The target was a bacterial STAS domain-containing protein.

Target sequence: MDFKAEKFGDVTVIHIFLSRATLAKAVEFKDYAISMINNGNTKLIADLSICEYIDSTFLGAMVSVLKKTNTMGGDLRLVYNKEVTNLMFVLTRMDKVFKVFTVLNDAISSFNPGFGTLTWK

Starting minibinder sequence: SMTNEEKLDLLIELFVEFVDVLFAKYEERKRKGKSTEKIKKIIADGVYEGFMLLTLPPEKYPAAIERMRELIEEAKAL

In silico complex, binder last:
Amino acid sequence: MDFKAEKFGDVTVIHIFLSRATLAKAVEFKDYAISMINNGNTKLIADLSICEYIDSTFLGAMVSVLKKTNTMGGDLRLVYNKEVTNLMFVLTRMDKVFKVFTVLNDAISSFNPGFGTLTWK
Amino acid sequence: SMTNEEKLDLLIELFVEFVDVLFAKYEERKRKGKSTEKIKKIIADGVYEGFMLLTLPPEKYPAAIERMRELIEEAKAL
């Protein structure tokens, strides 16, 4: 199973169990995530923590999902493991477009700022 | 003729092509044993511009498409 969704309140984590995320899997990911958006799940996290390689097609799929969920008031946020080098991520500066985290719980909490803190917004 | 959705799909397709060309140039330099530091900066700056084109409002999509095509040609010339 290449993709597995897990719900944390109103946040949906899509675990991506691929070491290489490329053309054939890019279409599957896009369809999977768009289906979730259409069902009302618009706060999405793509968990890329084990991906060693992402090609331009998978990047394009992630941009499509981002644009779609943004029209519904949502977002697509990424979890990336810095100890697993991903050339596409490093060289393209994906962090300029996506909110990127190295810890899954930080990404989940990012959709609900102030949860577990006393900081006034 | 083209809808705003079809224009955005085209723009994303061109963005994917642009990234592919840049990475092909990176791999070529790496294979030849050349320094990759300059091409890494070109990739970072170029892909960021590509992302910014994708953030433009729909009425700007025709100009964004033309700019993305220019970026592709510039990348091929590296």

All structures and effects on binding were predicted computationally rather than measured.

For the binder carrying Ile43 to Ala, the predicted association with the target was disfavored relative to the starting design, which served as the reference. Both side chains rested against target Leu91 from the binder's second helix, but with alanine, binder Lys40 lost Leu91 and binder Phe23 lost target Thr92. Although binder Val19 gained target Leu59, the smaller side chain probably left the region around Leu91 less well filled. Isoleucine was kept.

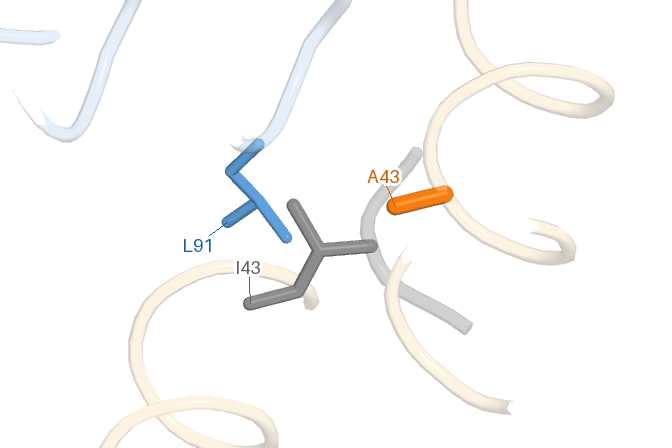
Ile43 to Ala beside target Leu91, with the old side chain in gray, the new one in orange and the target in blue. Dashes in these pictures mark polar contacts in a single prediction; only those that persist from model to model count as bonds in the text.

The design combining Phe51 to Glu and Leu54 to Tyr was expected to bind far less avidly than the reference. Binder Phe51 had lain against target Leu59, Met94 and Val97, while Leu54 had made a backbone hydrogen bond to target Lys67. The variant could not be placed reliably on the target and was dropped. A carboxylate would suit that nonpolar patch poorly, but neither swap was tested alone.

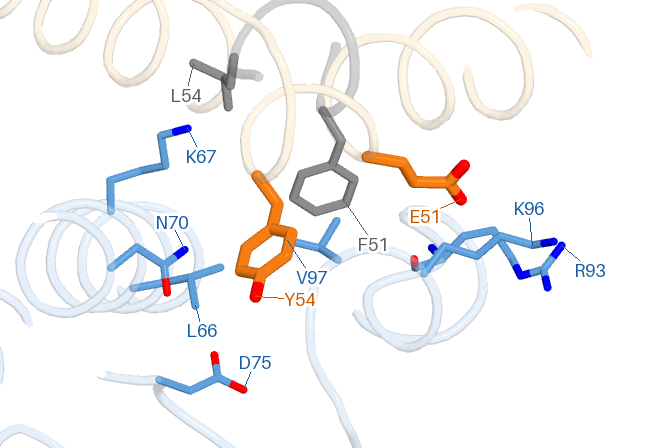
Phe51 to Glu and Leu54 to Tyr, with target residues including Lys67, Lys96 and Val97.

In the model, Ile43 to Lys appeared to leave the binder much worse at binding the target. No dependable arrangement of the complex emerged, so the lysine's contacts were unknown. Taken with the alanine result, this suggested that target Leu91 needed a sizable, uncharged partner here, and the reference stayed as it was.

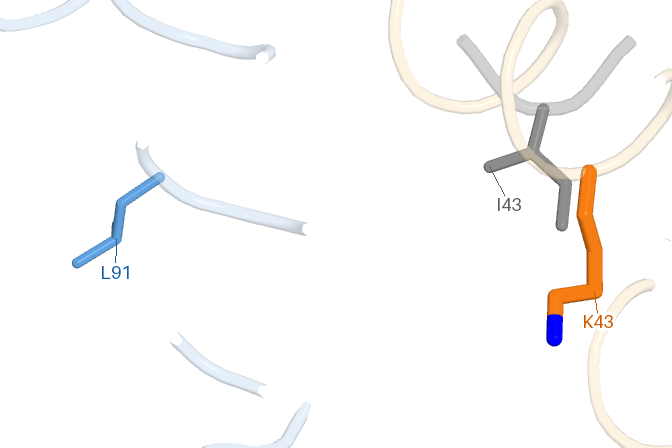
Ile43 to Lys, shown with target Leu91.

Next to the reference, the design with Lys40 to Thr and Phe51 to Leu was predicted to bind worse. Thr40 gave up the lysine's contact with target Leu91 and found no lasting replacement, while Leu51 kept target Leu59 and Val97 but not Met94. Binder Phe23 also lost target Leu87 and Thr92. A new salt bridge from binder Asp45 to target Arg93 apparently did not offset the thinner packing, and neither swap was retained.

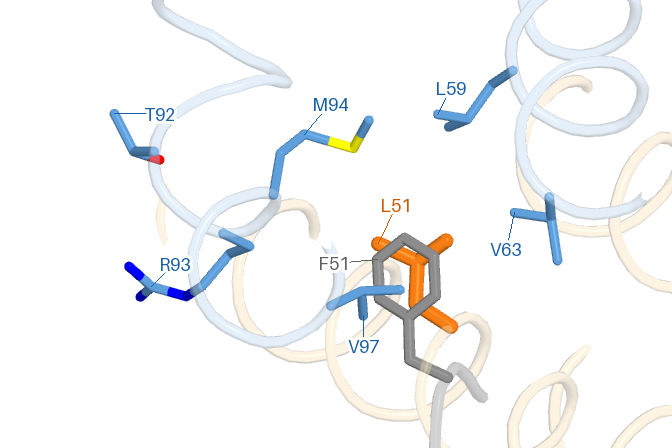
Phe51 to Leu among target residues including Leu59, Met94 and Val97.

With Tyr26 to Asp, the computed association was strongly disfavored relative to the reference. The tyrosine, on the binder's first helix, had covered target Leu87 and Leu91. The variant's position on the target was uncertain, but a short, charged side chain would plausibly be a poor substitute for an aromatic ring against leucines. Tyr26 remained.

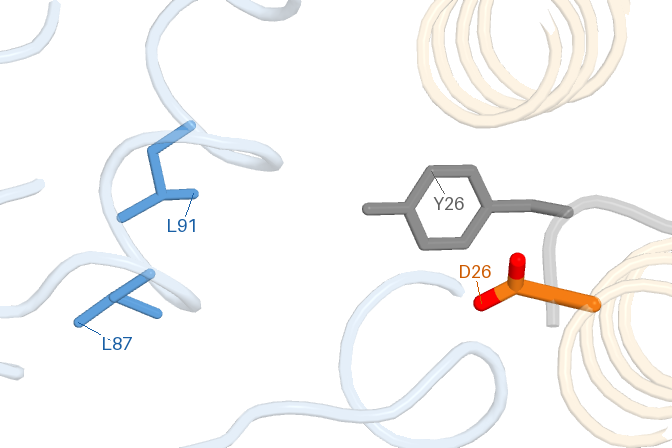
Tyr26 to Asp, shown with target Leu87 and Leu91.

The Ile12 to Thr and Asp20 to Gln design was predicted to bind less avidly than the reference. Binder Ile12 had fitted against target Gly60, Val63 and Ser64, whereas threonine only grazed Gly60 and Ser64. Gln20 likewise brushed target Ser56 without reproducing the aspartate's hydrogen bond. Either loss could have accounted for the decline, and both swaps were set aside.

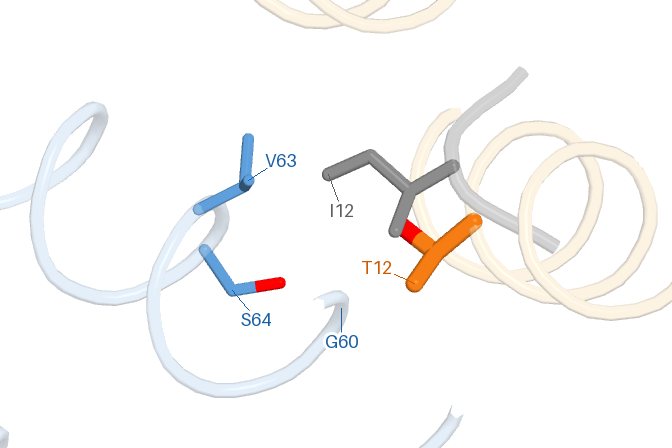
Ile12 to Thr beside target Gly60, Val63 and Ser64.

As modelled, Val16 to Tyr left the binder far worse at binding the target. The valine had sat against target Ser56 and Thr57, and the variant gave no trustworthy bound structure. Where helices approach closely, a compact side chain can fit while an aromatic ring cannot, so crowding was a reasonable inference. Valine was retained.

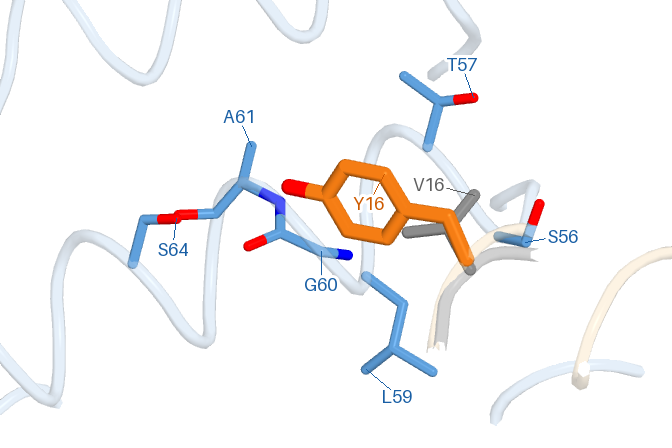
Val16 to Tyr, with the variant laid onto the reference pose near target Ser56, Thr57 and Gly60.

Compared with the reference, the design with Val16 to Asn and Phe23 to Leu bound much worse in the prediction. Asn16 stayed against target Ser56 and Thr57 and added hydrogen bonds to both, including the Thr57 backbone. Leu23, however, made no consistent contact where phenylalanine had spanned target Leu87, Met88, Leu91 and Thr92, and binder Tyr26 lost Leu87. The lost aromatic packing was a plausible cause, although a cost from the asparagine could not be excluded. The pair was discarded.

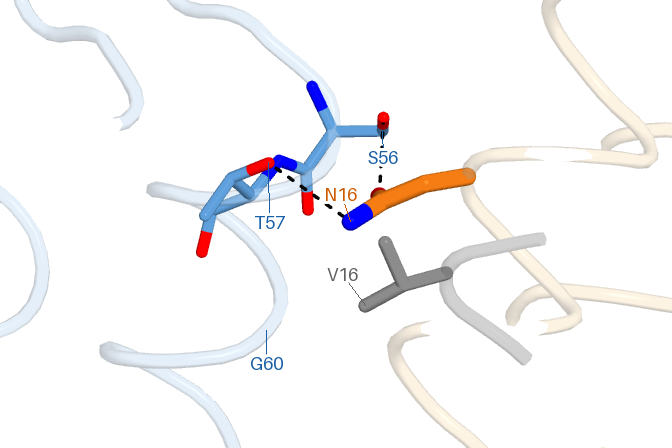
Val16 to Asn, shown with target Ser56, Thr57 and Gly60.

For the binder carrying Phe51 to Met and Leu54 to Arg, the modelled association was heavily disfavored relative to the reference. Met51 lay against target Lys96, having left the patch of Leu59, Met94 and Val97. Arg54 exchanged the backbone hydrogen bond to target Lys67 for contact with Leu66, hydrogen bonds to Asn70 and Val97, and a salt bridge with Asp75, but came close to the positively charged target Lys99. Binder Val47 and Leu53 gained contacts, while Phe23, Lys40 and Tyr48 lost some. The rearranged interface seemed to cost more than its new polar bonds returned, and the reference stood.

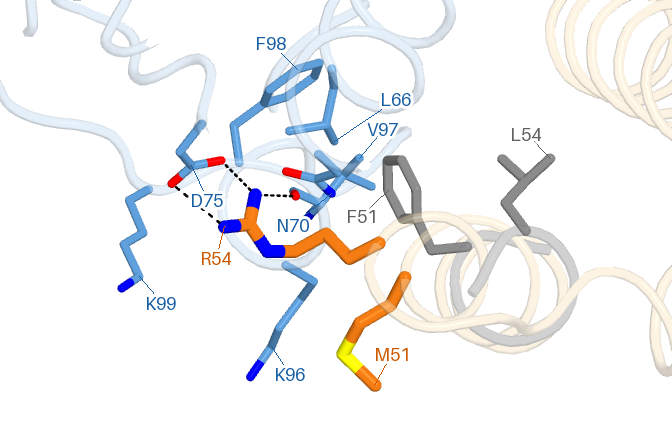
Phe51 to Met and Leu54 to Arg, with the old binder laid onto the new pose near target Asp75, Lys96 and Lys99.

The Ile12 to His design was expected to bind about as well as the reference. Histidine kept contact with target Ser64 and formed a hydrogen bond to it, but gave up Gly60 and Val63. Elsewhere, binder Tyr48 gained target Val97 and binder Leu8 lost target Lys67. The swap was not adopted, though it suggested that a polar residue able to bond with Ser64 could stand in for isoleucine.

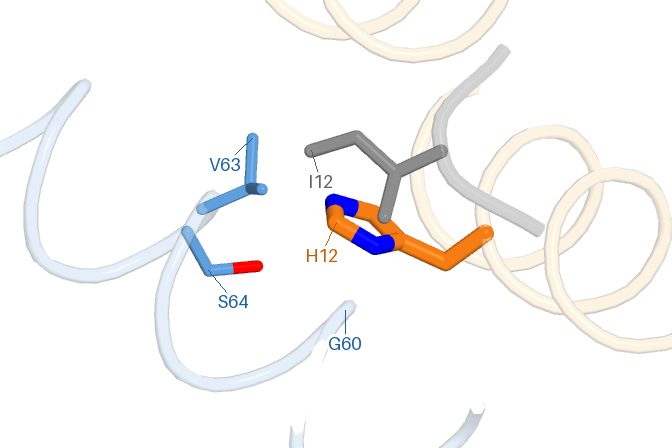
Ile12 to His beside target Gly60, Val63 and Ser64.

In the model, Val16 to Tyr together with Ile43 to Phe appeared to make the binder much worse at engaging the target. Rings replaced the side chains that had met target Ser56, Thr57 and Leu91, and the complex could not be modelled with confidence. Because Tyr16 alone had produced a large predicted loss, little could be concluded about Phe43. Neither was carried forward.

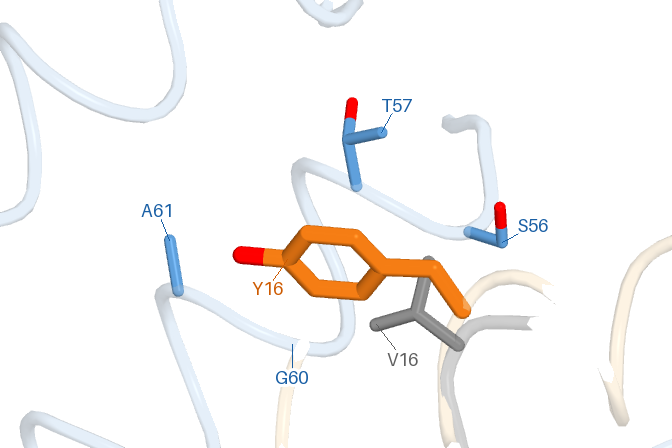
Val16 to Tyr, shown with target Ser56, Thr57, Gly60 and Ala61.

Next to the reference, the design with Leu54 to Arg alone was computed to bind worse. The binder shifted, and Arg54 formed a salt bridge with target Asp75 and a hydrogen bond to the Val97 backbone while lying near target Arg77 and Lys99. Binder Leu53 took over the backbone bond to target Lys67, and binder Phe23 lost target Thr92. Repulsion between like charges and the displacement may have outweighed the salt bridge, and the arginine was not kept.

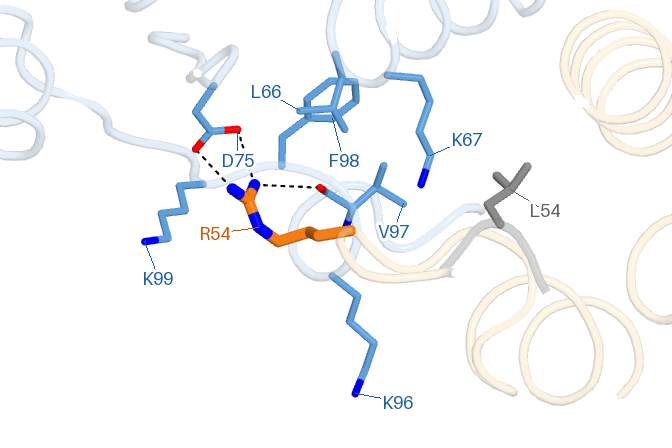
Leu54 to Arg, with the old binder laid onto the new pose near target Lys67, Asp75, Val97 and Lys99.

With Phe51 to Met alone, the predicted association was favored over the reference. Methionine held on to target Leu59 and Val97 and reached Val63 in place of Met94. Binder Phe15 gained target Gly60 and binder Tyr48 gained Val97, although binder Leu8, Ile12 and Val19 lost target Lys67, Gly60 and Met88, respectively. A flexible nonpolar chain may have fitted this patch better than the rigid ring, which implied that its earlier poor showing depended on the accompanying Arg54. This design became the reference.

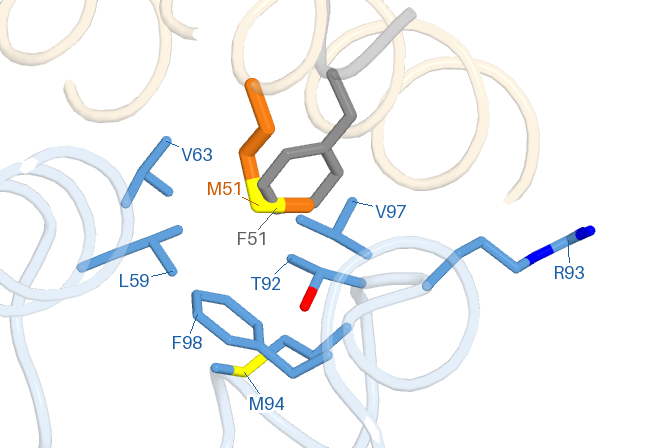
Phe51 to Met among target residues including Leu59, Val63, Met94 and Val97.

The Leu54 to Met design was predicted to bind about as avidly as the new reference. Like leucine in this background, methionine leaned on target Val63, but the backbone hydrogen bond to target Lys67 was absent, while binder Val16 regained target Thr57. Exchanging one nonpolar side chain for another of similar size seemed to matter little, and the reference was unchanged.

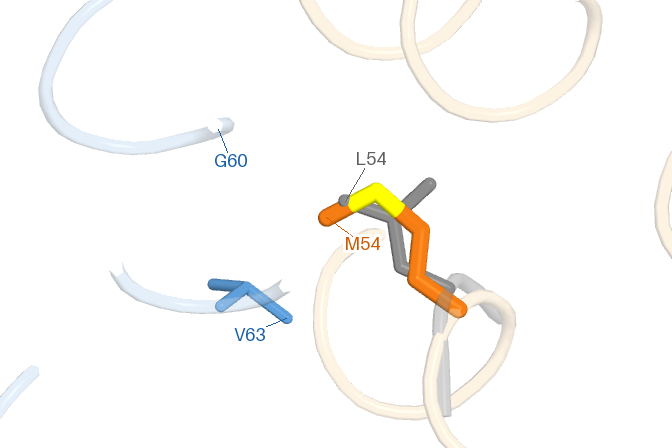
Leu54 to Met beside target Gly60 and Val63.

As modelled, Val16 to Leu left the binder far worse at binding the target. Valine had touched target Ser56 in the reference, and no reliable placement was found for the leucine variant. Since leucine is also nonpolar and only slightly larger, the result pointed, as tyrosine had, to a tight limit on size or shape. Val16 stayed.

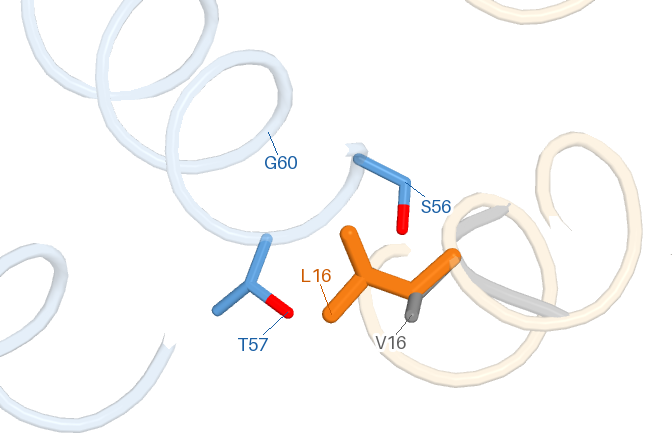
Val16 to Leu, with the variant laid onto the reference pose near target Ser56, Thr57 and Gly60.

Compared with the reference, the Ile12 to Glu design was predicted to bind better. In the Met51 background, isoleucine had only skimmed target Lys30 and Ser64, whereas glutamate formed a salt bridge with the former and a hydrogen bond with the latter. Binder Val16 also recovered target Thr57. Histidine had bonded to Ser64 without a net gain, so the charge pairing probably made the difference, although the backgrounds differed. Glu12 joined Met51 in the reference.

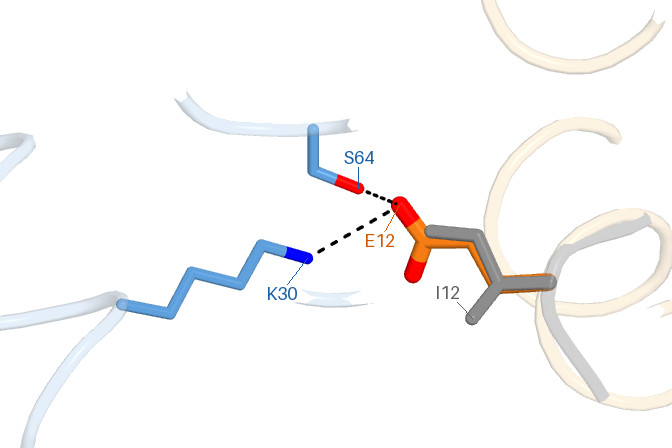
Ile12 to Glu, shown with target Lys30 and Ser64.

For the binder carrying Asp20 to Leu and Lys40 to Trp, the computed association was strongly disfavored relative to the reference. The bound structure was too uncertain to interpret. Leucine's side chain could not have replaced the aspartate's hydrogen bond to target Ser56, and tryptophan may have been too bulky where lysine had lain along target Leu91. Their separate effects remained unknown, and both were dropped.

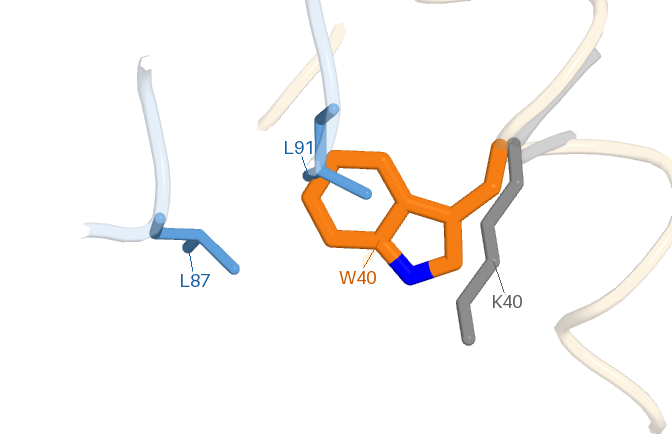
Lys40 to Trp, with the variant laid onto the reference pose near target Leu87 and Leu91.

The Glu27 to Lys design was expected to bind about as well as the reference. Either residue made only glancing contact with target Leu87. Tolerance of a full charge reversal suggested that this first-helix position lay at the rim of the interface, and the glutamate was left in place.

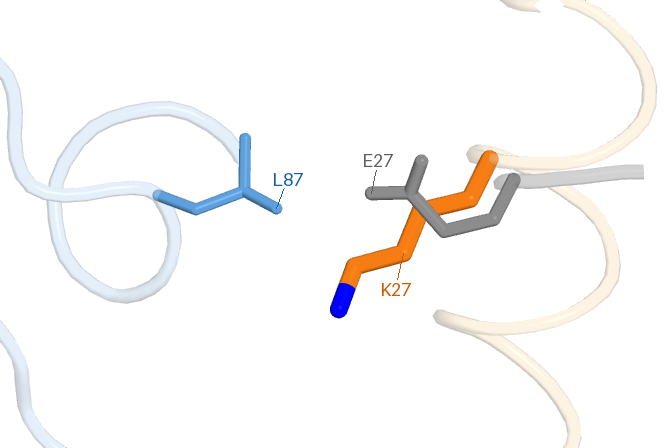
Glu27 to Lys beside target Leu87.

In the model, Leu8 to Asp together with Leu54 to Met appeared to leave the binder better at binding the target. Asp8 formed a salt bridge with target Lys67, which Leu8 had scarcely reached. Met54 preserved the contact with target Val63 and the backbone bond to Lys67, and added Gly60. Binder Glu12 and Val19 gained target Gly60 and Met88, respectively, while binder Met51 lost target Leu59. Met54 had been neutral earlier, hinting that the salt bridge mattered more, but that comparison lacked Glu12 and Asp8 was never tested alone. Both swaps were kept.

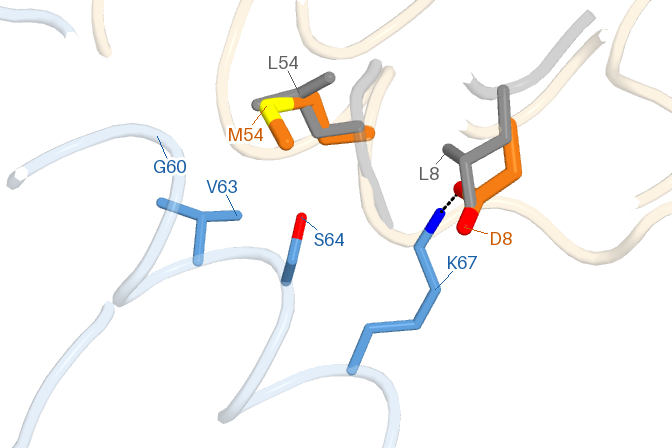
Leu8 to Asp and Leu54 to Met, with target Gly60, Val63, Ser64 and Lys67.

This design, carrying Asp8, Glu12, Met51 and Met54, was the best of the series. It was predicted to bind far better than the starting design, and its interface was modelled with confidence.

Final sequence: SMTNEEKDDLLEELFVEFVDVLFAKYEERKRKGKSTEKIKKIIADGVYEGMMLMTLPPEKYPAAIERMRELIEEAKAL

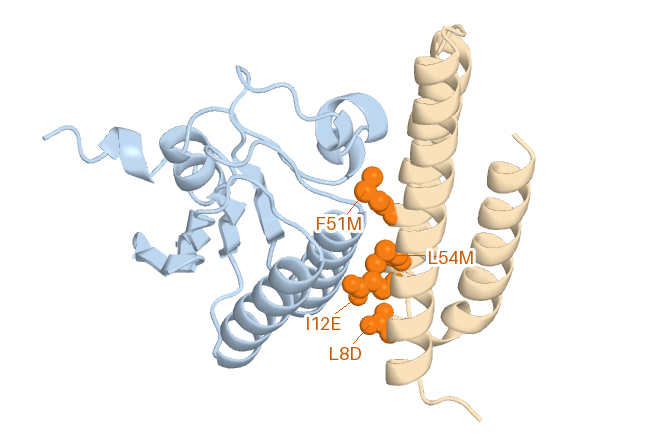
The whole final complex, with the target in pale blue, the binder in pale orange and the side chains that differ from the start as orange spheres.

Overall, the predictions favored a nonpolar core with acidic residues at its edge. Target Leu87, Met88, Leu91 and Thr92 were best covered by the binder's aromatic Phe23 and Tyr26, supported by Val19, Lys40, Ile43 and Val47. The target surface around Leu59, Gly60, Val63 and Val97 suited binder Phe15 and Tyr48, a flexible methionine at position 51, and methionine or leucine at 54. Opposite target Ser56 and Thr57, the favored designs kept a compact Val16, with Asp20 hydrogen bonded to the serine. Carboxylates at binder positions 12 and 8 paired with target Lys30 and Lys67, the evidence being more direct for Glu12.

The predictions argued against enlarging binder position 16, shrinking position 43, and introducing aspartate at 26, lysine at 43 or arginine at 54. Paired swaps also cautioned, less conclusively, against a charge at 51 and against removing Phe23 or Asp20. New hydrogen bonds and salt bridges accompanied better predicted binding only when the nonpolar core remained largely intact.